Edits to a minibinder against a NifU N-terminal domain protein

A tyrosine on an early helix stood out at the target site, which also held lysines, an arginine, aliphatic side chains and a group of cysteines. The target was the NIF system FeS cluster assembly NifU N-terminal domain-containing protein from Candidatus Pacearchaeota, and the binder was a helical miniprotein of 63 residues.

Target sequence: MTHLDLYKEHILDLYKHPHNFGEIENATHKAEAYNSLCGDQIEVSIINEDDKIKDIKFQGYGCAISIAAASMLTDKIKDMPIEKVKRLAKDDVIKMLNIPISPPRLKCALHSLDAIKKALDK

Starting binder: PPYFELLFSEETKEEIRNIVRYAKRRGMSWVETLDLAIEIFKDRGYDLIDIVDLAIYIFRRMR

Structure prediction before any mutation:
């Protein structure tokens, strides 16, 4: 088993058992992002407290990369200052996956980042 | 259609449809269905992420 195989298994595990999956009823920020290419849809709910991500959840459906990236990203940004989250680079999110991401899969990999930034701009 | 659909022959896509049909008839959970597809296809030279994404795509479009 290669290191690449281990990273792919981790992605599949996060798809099967997503982290931070659900909805926050009294969220301070909410947004949906829709990927018409695959029919994927992710909704994020955020509690902003003291200009930090106090809590975050996502729900919806997507490809394995999309859901795994959402799990990893929502874990990464908890307690992070809002302004730092707004400055996250696309490459930072792609690198979390630890596998090569082909151009057609870039939208899947970045879907949760787009939804999070959209929610924070409201 | 998603690019990964183009990576598979119609015969392979039909095999995955049959797996999903079998799993639904057996009352298998989505996770169990996905694991079944991975088990059947893991040794055929396909990328596991591509197999998973094809199974997700087909499952969402079947009734």
């Amino acid at each position: 088993m290669t290191h690449l195989d281990l990273y792919k298994e981790h992605i599949l595990d996060l798809y099967k058992h997503p982290h931070n999956f659900g909805e926050i009823e009294n969220a301070t920020h909410k947004a949906e992002a829709y990927n018409s290419l695959c029919g994927d849809q992710i909704e994020v709910s955020i509690i902003n407290e003291d200009d930090k991500i106090k809590d975050i959840k996502f729900q919806g459906y997507g490809c394995a990369i999309s859901i795994a990236a959402a799990s990893m990203l929502t874990d990464k940004i908890k307690d992070m200052p809002i302004e730092k989250v707004k400055r996250l680079a696309k490459d930072d999110v792609i690198k979390m996956l630890n596998i090569p991401i082909s151009p057609p899969r870039l939208k899947c990999a970045l879907h949760s980042l787009d939804a999070i930034k959209k929610a924070l701009d409201k | 259609p998603p690019y990964f659909e183009l990576l598979f022959s119609e015969e392979t896509k039909e095999e995955i449809r049959n797996i999903v049909r079998y799993a639904k008839r057996r009352g298998m959970s989505w996770v169990e269905t996905l694991d079944l597809a991975i088990e059947i296809f893991k040794d055929r030279g396909y990328d596991l992420i591509d197999i998973v994404d094809l199974a997700i795509y087909i499952f969402r479009r079947m009734r």

Nothing was measured at the bench; all structures and binding effects were computed. Each mutant was made from the current lead, the best design up to that point. At first this was the starting binder, which could not be placed on the target with confidence.

Mutant 1. D53P put proline in place of an aspartate in the binder's fourth helix, whose contacts were unknown. The edit yielded a binder predicted to grip the target less firmly than the current lead. No reliable pose emerged to explain this, although proline both removed a negative charge and risked distorting the helix.

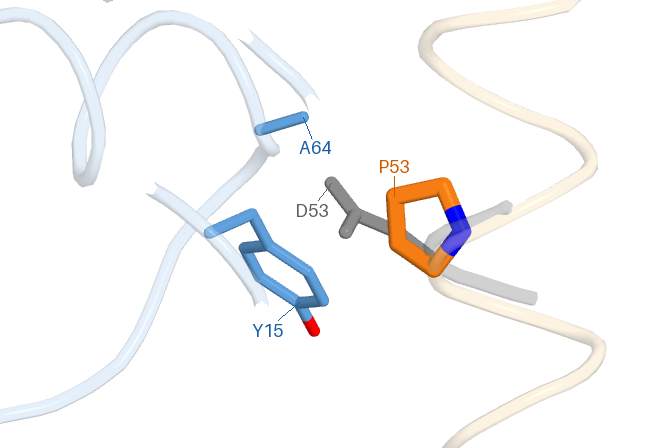
D53P near target Y15 and A64, with the old binder laid onto the new pose, the old side chain gray, the new one orange and target residues blue. The close-ups each come from a single predicted structure, whose polar contacts are dashed; the text counts only contacts that most of the models share.

Mutant 2. D53M exchanged the same aspartate for a flexible, nonpolar methionine. This mutant was expected to bind less avidly than the current lead. Its placement was also uncertain. Since methionine suits helices, backbone strain seemed a poorer explanation than loss of the carboxylate.

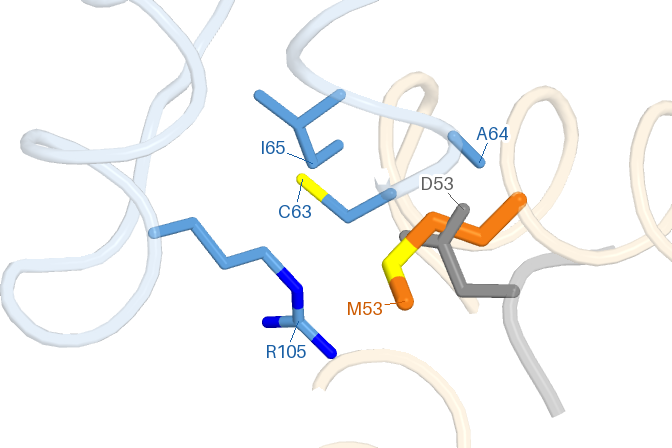
D53M with target C63, A64, I65 and R105.

Mutant 3. R60H replaced an arginine late in the binder's fourth helix, with no established partner, by the shorter and mostly neutral histidine. The predicted result was essentially no change in binding. The pose stayed unresolved, and the arginine apparently contributed little in this background.

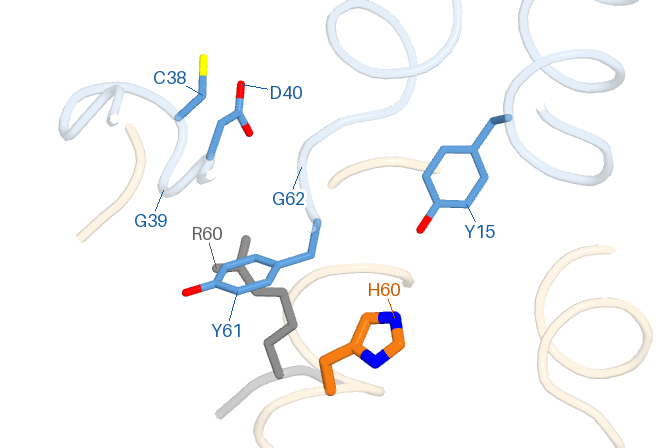
R60H with target Y15, C38, D40 and Y61.

Mutant 4. D53F installed a bulky aromatic ring at binder position 53. Set against the current lead, the mutant was computed to bind more weakly. The ring's contacts could not be assigned, but extra hydrophobic surface seemed no substitute for the small acid.

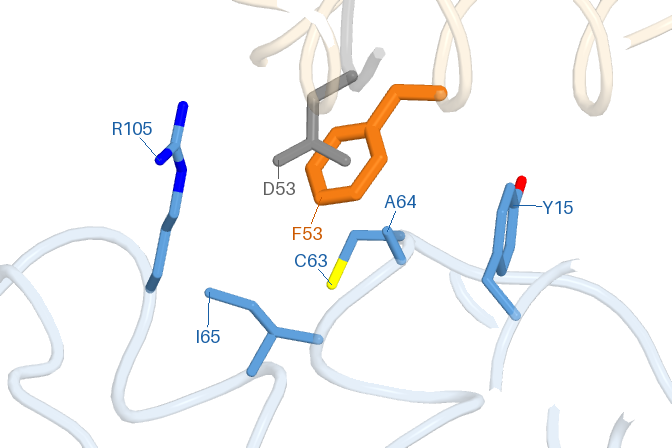
D53F among target Y15, C63, A64, I65 and R105.

Mutant 5. D47Q turned an aspartate in the loop before the binder's fourth helix, its partners undetermined, into a longer, neutral amide. This gave a binder modelled as holding the target less firmly than the current lead. Without a trustworthy pose, the missing charge was only a candidate cause.

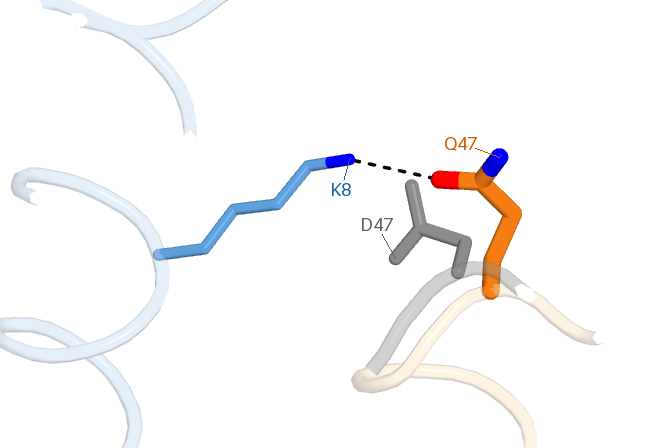
D47Q beside target K8.

Mutant 6. W30F reduced a tryptophan in the binder's third helix to a smaller aromatic; what the tryptophan touched was unknown. The mutant was expected to bind about as well as the current lead and was not kept. F30 rested against target Y15, which suggested that either ring could serve at this position.

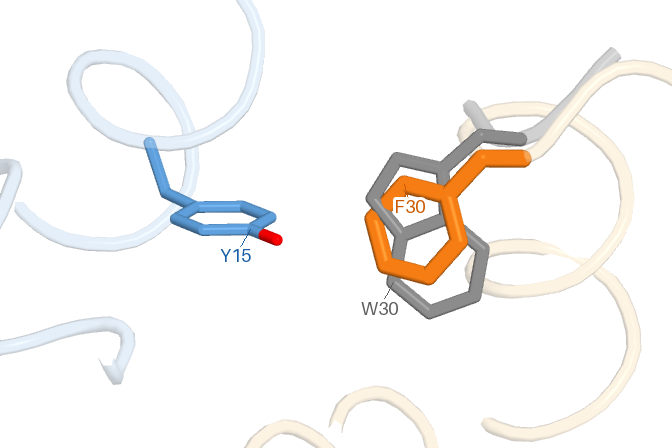
W30F beside target Y15.

Mutant 7. I49D put a short acid in place of an isoleucine early in the binder's fourth helix, where no contacts had been established. The computed result was a loss of binding relative to the current lead. The complex remained ill defined. If the position faced a nonpolar surface, burying a charge there would have been costly.

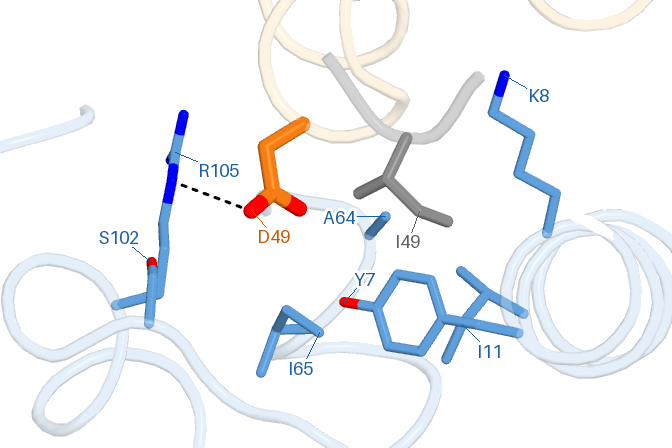
D47's neighbouring helix edit I49D with target K8, I11, A64, I65 and R105.

Mutant 8. D47W replaced the binder's loop aspartate with a large indole. Between this mutant and the current lead, the mutant was the weaker predicted binder. No dependable contacts were available, but a similar result from side chains as different as glutamine and tryptophan pointed to the aspartate itself being useful.

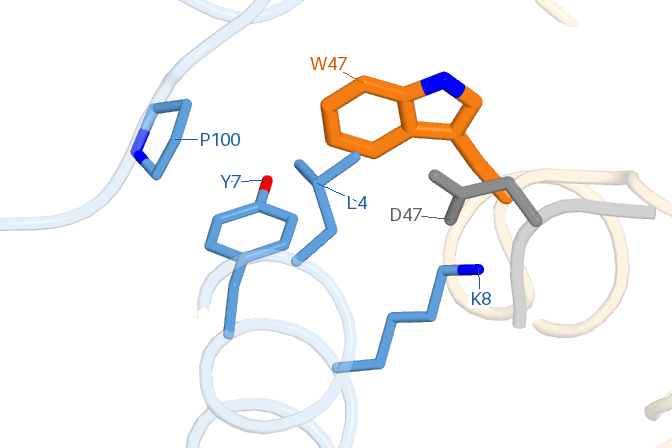
D47W with target L4, Y7, K8 and P100.

Mutant 9. R60N swapped the binder's arginine for a small, uncharged amide. The edit yielded a binder predicted to grip about as firmly as the current lead, and it was not carried forward. Its orientation on the target was unclear. As with histidine, neither length nor positive charge appeared necessary here.

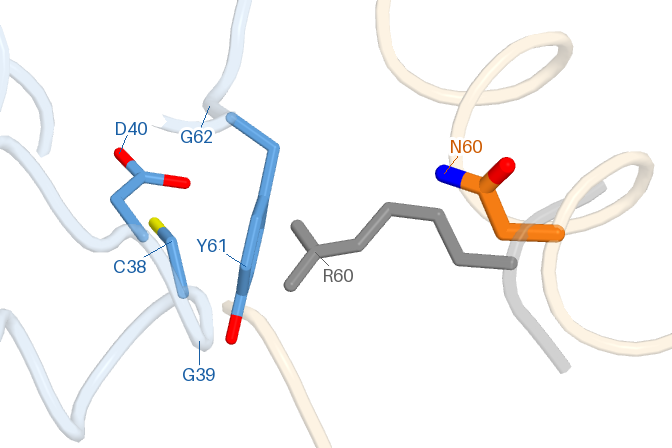
R60N with target C38, G39, D40, Y61 and G62.

Mutant 10. D53Q kept binder position 53 polar while lengthening it and removing its charge. The mutant was expected to bind less avidly than the current lead. There was again no secure pose, though the result implied that hydrogen-bonding ability alone was insufficient.

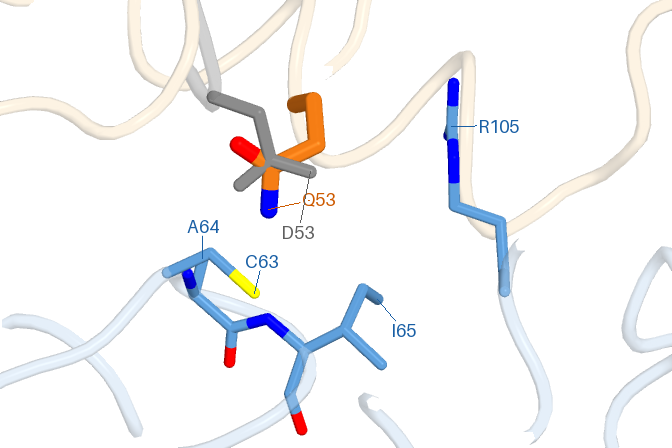
D53Q with target C63, A64, I65 and R105.

Mutant 11. D53N converted the same aspartate to its amide, of nearly identical size and shape. Taking on this edit brought a predicted loss of binding against the current lead. Contacts remained uncertain, but so close a substitution was the clearest hint that the negative charge mattered.

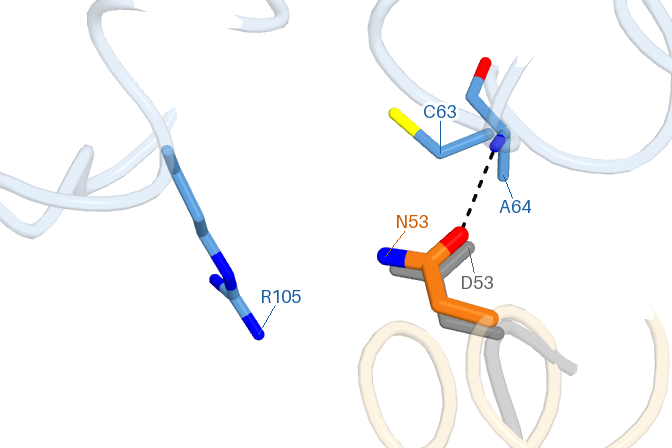
D53N near target C63, A64 and R105.

Mutant 12. I49T preserved the branching of the binder's isoleucine in a smaller side chain bearing a hydroxyl. Compared with the current lead, the mutant bound more weakly in the calculations. It could not be positioned reliably. Together with I49D, it suggested a need for nonpolar bulk, since even an uncharged polar residue fell short.

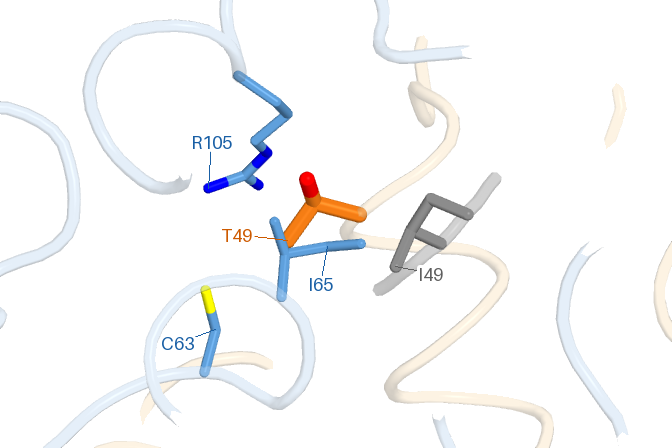
I49T near target C63, I65 and R105, with the old binder laid onto the new pose.

Mutant 13. Y3H changed a tyrosine in the binder's first helix, with no known contacts, to the smaller histidine. The edit yielded a binder predicted to grip the target more firmly, and this became the current lead. The complex now had a definable pose, in which H3 only grazed target P104. So light a contact did not explain the gain; the larger tyrosine may simply have been harder to accommodate.

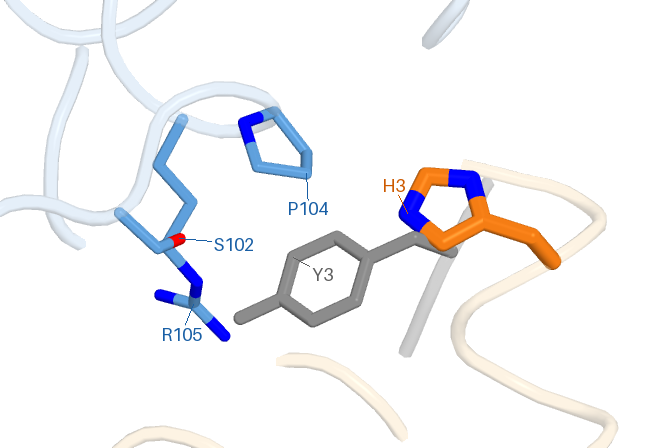
Y3H with target S102, P104 and R105.

Mutant 14. I56S, made on top of Y3H, put serine in place of an isoleucine in the binder's fourth helix that had lain against target Y15 and C63. The mutant was expected to bind far more avidly than the current lead, and replaced it. S56 gave up C63 but stayed against Y15 and formed a hydrogen bond with it.

Other binder residues shifted too. W30 traded its hydrogen bond to target Y15 for close contact with Y15 and K16. R60 lost a salt bridge to target D40 and its contact with Y61, and hydrogen-bonded to Y15 instead. The small hydroxyl probably gave the tyrosine both room and a polar partner, letting the interface settle around it.

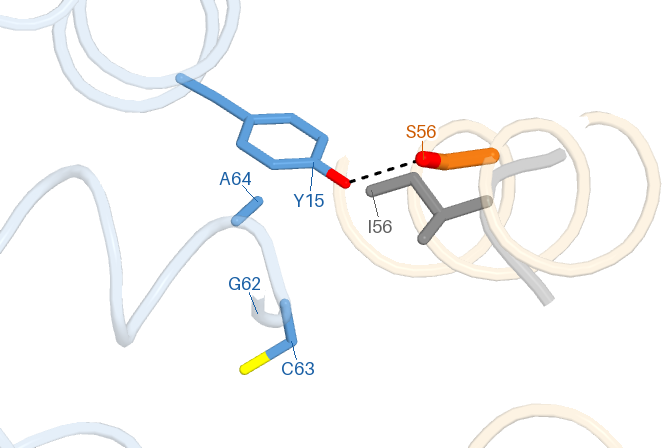
I56S with target Y15, G62, C63 and A64.

Mutant 15. H3P substituted proline for the binder's histidine, which in the Y3H I56S lead leaned on target P104 and R105. The modelled consequence was a loss of binding. P3 met target L37 and C38 instead, while binder R60 dropped its hydrogen bond to target Y15 and moved against Y61. The new contacts evidently failed to repay those given up.

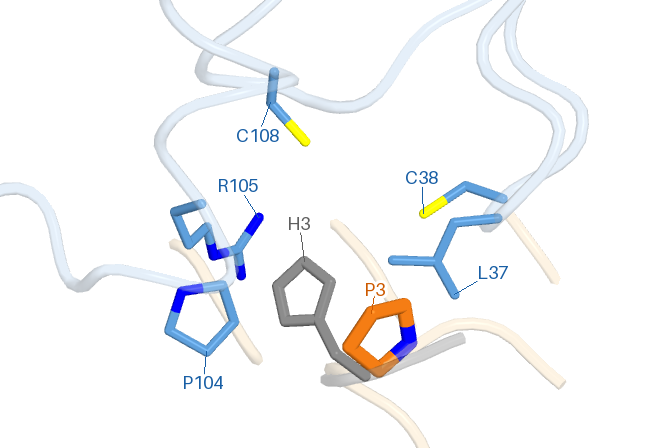
H3P among target L37, C38, P104, R105 and C108.

Mutant 16. H3E placed an acid where the same histidine had touched target P104 and R105. Versus the current lead, the mutant was predicted to bind more weakly. E3 found no lasting partner, despite the positive charge of R105, and binder R60 again exchanged target Y15 for Y61. Taken with tyrosine and proline, this suggested that a compact, flat ring fitted the spot best.

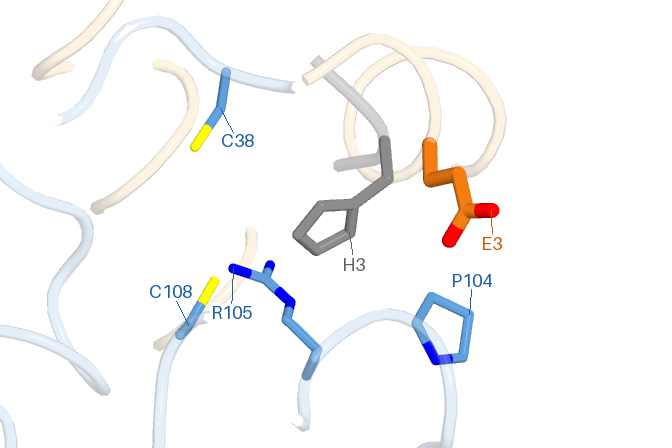
H3E with target C38, P104, R105 and C108.

Mutant 17. I49E introduced glutamate where the binder's isoleucine had nestled among target K8, I11, L12 and I65. It produced a binder computed to grip far less firmly than the current lead. The complex no longer had a credible pose. A carboxylate in this largely hydrophobic patch probably paid a heavy price for shedding water, which K8 could not offset. That reading also agreed with I49D and I49T.

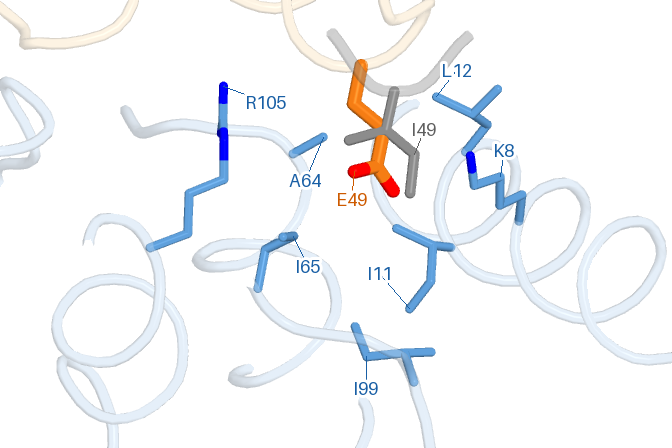
I49E among target K8, I11, L12, I65 and I99.

Mutant 18. W30R put arginine in place of the binder tryptophan that lay across target Y15 and K16. The mutant was expected to bind less avidly than the current lead. R30 hydrogen-bonded to the backbone of Y15 but lost the ring's packing, and binder R60 left Y15 for target Y61. Because phenylalanine had been tolerated in the starting binder, an aromatic face seemed to be what counted; a positive charge near K16 may also have hurt.

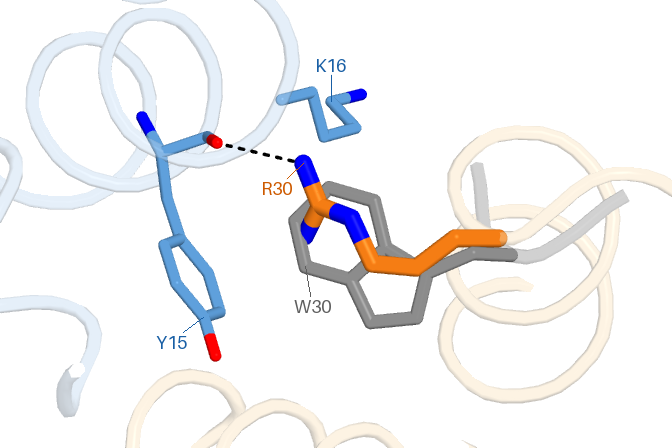
W30R beside target Y15 and K16.

Mutant 19. V52I added one carbon to a valine in the binder's fourth helix that sat against target L12 and Y15. The predicted result was a large loss of binding relative to the current lead. I52 touched the same residues, but binder I49 lost contact with target L12, and binder V31 with target H17. The valine probably filled a tight space, so that even a little more bulk pushed neighbouring parts of the interface apart.

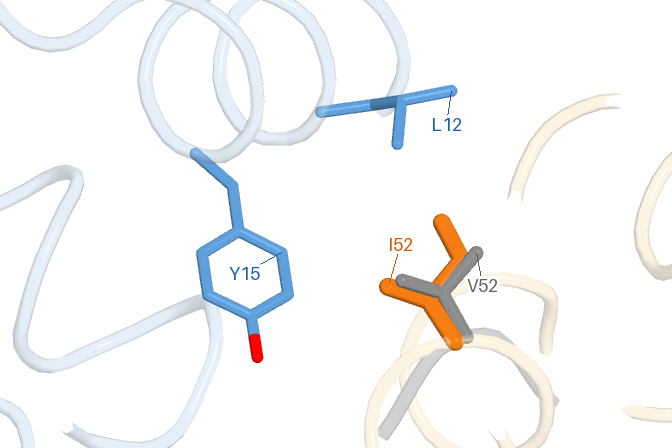
V52I beside target L12 and Y15.

The best design overall was mutant 14, carrying Y3H and I56S. It had a confidently modelled interface and was predicted to bind far better than the starting binder.

Final binder: PPHFELLFSEETKEEIRNIVRYAKRRGMSWVETLDLAIEIFKDRGYDLIDIVDLASYIFRRMR

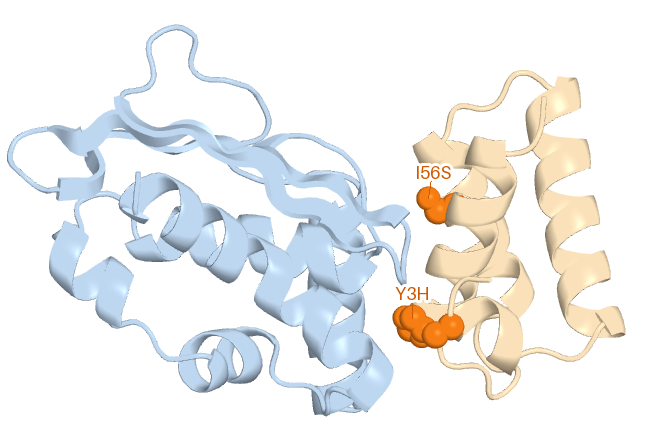
The whole final complex, with the target pale blue, the binder pale orange and the side chains that differ from the start as orange spheres.

The predictions favored a binder that enclosed target Y15, here with W30, L34, V52, S56 and R60. Position 56 did much better with a small hydrogen-bonding side chain than with isoleucine, position 30 suited an aromatic ring, and position 52 preferred valine to the slightly larger isoleucine. R60 hydrogen-bonded to Y15, but its importance was uncertain, as it had been replaceable in the starting binder. Alongside, the predictions favored a hydrophobic residue at binder position 49, against target K8, I11, L12 and I65, and histidine at position 3, against target P104 and R105.

They also favored acids opposite the target's basic residues. In the final model, binder D53 formed a salt bridge with target R105, hydrogen-bonded to the backbone of A64 and touched C63, while binder D47 paired with target K8. These contacts offered a likely reason why every replacement of either aspartate lowered predicted binding. Binder D35 and D50 paired with target K16 and R105 respectively, though neither was varied. The changes to avoid, by these predictions, were removing the acid at binder position 47 or 53, placing proline or glutamate at 3 or arginine at 30, and above all making 49 polar or charged or adding bulk at 52.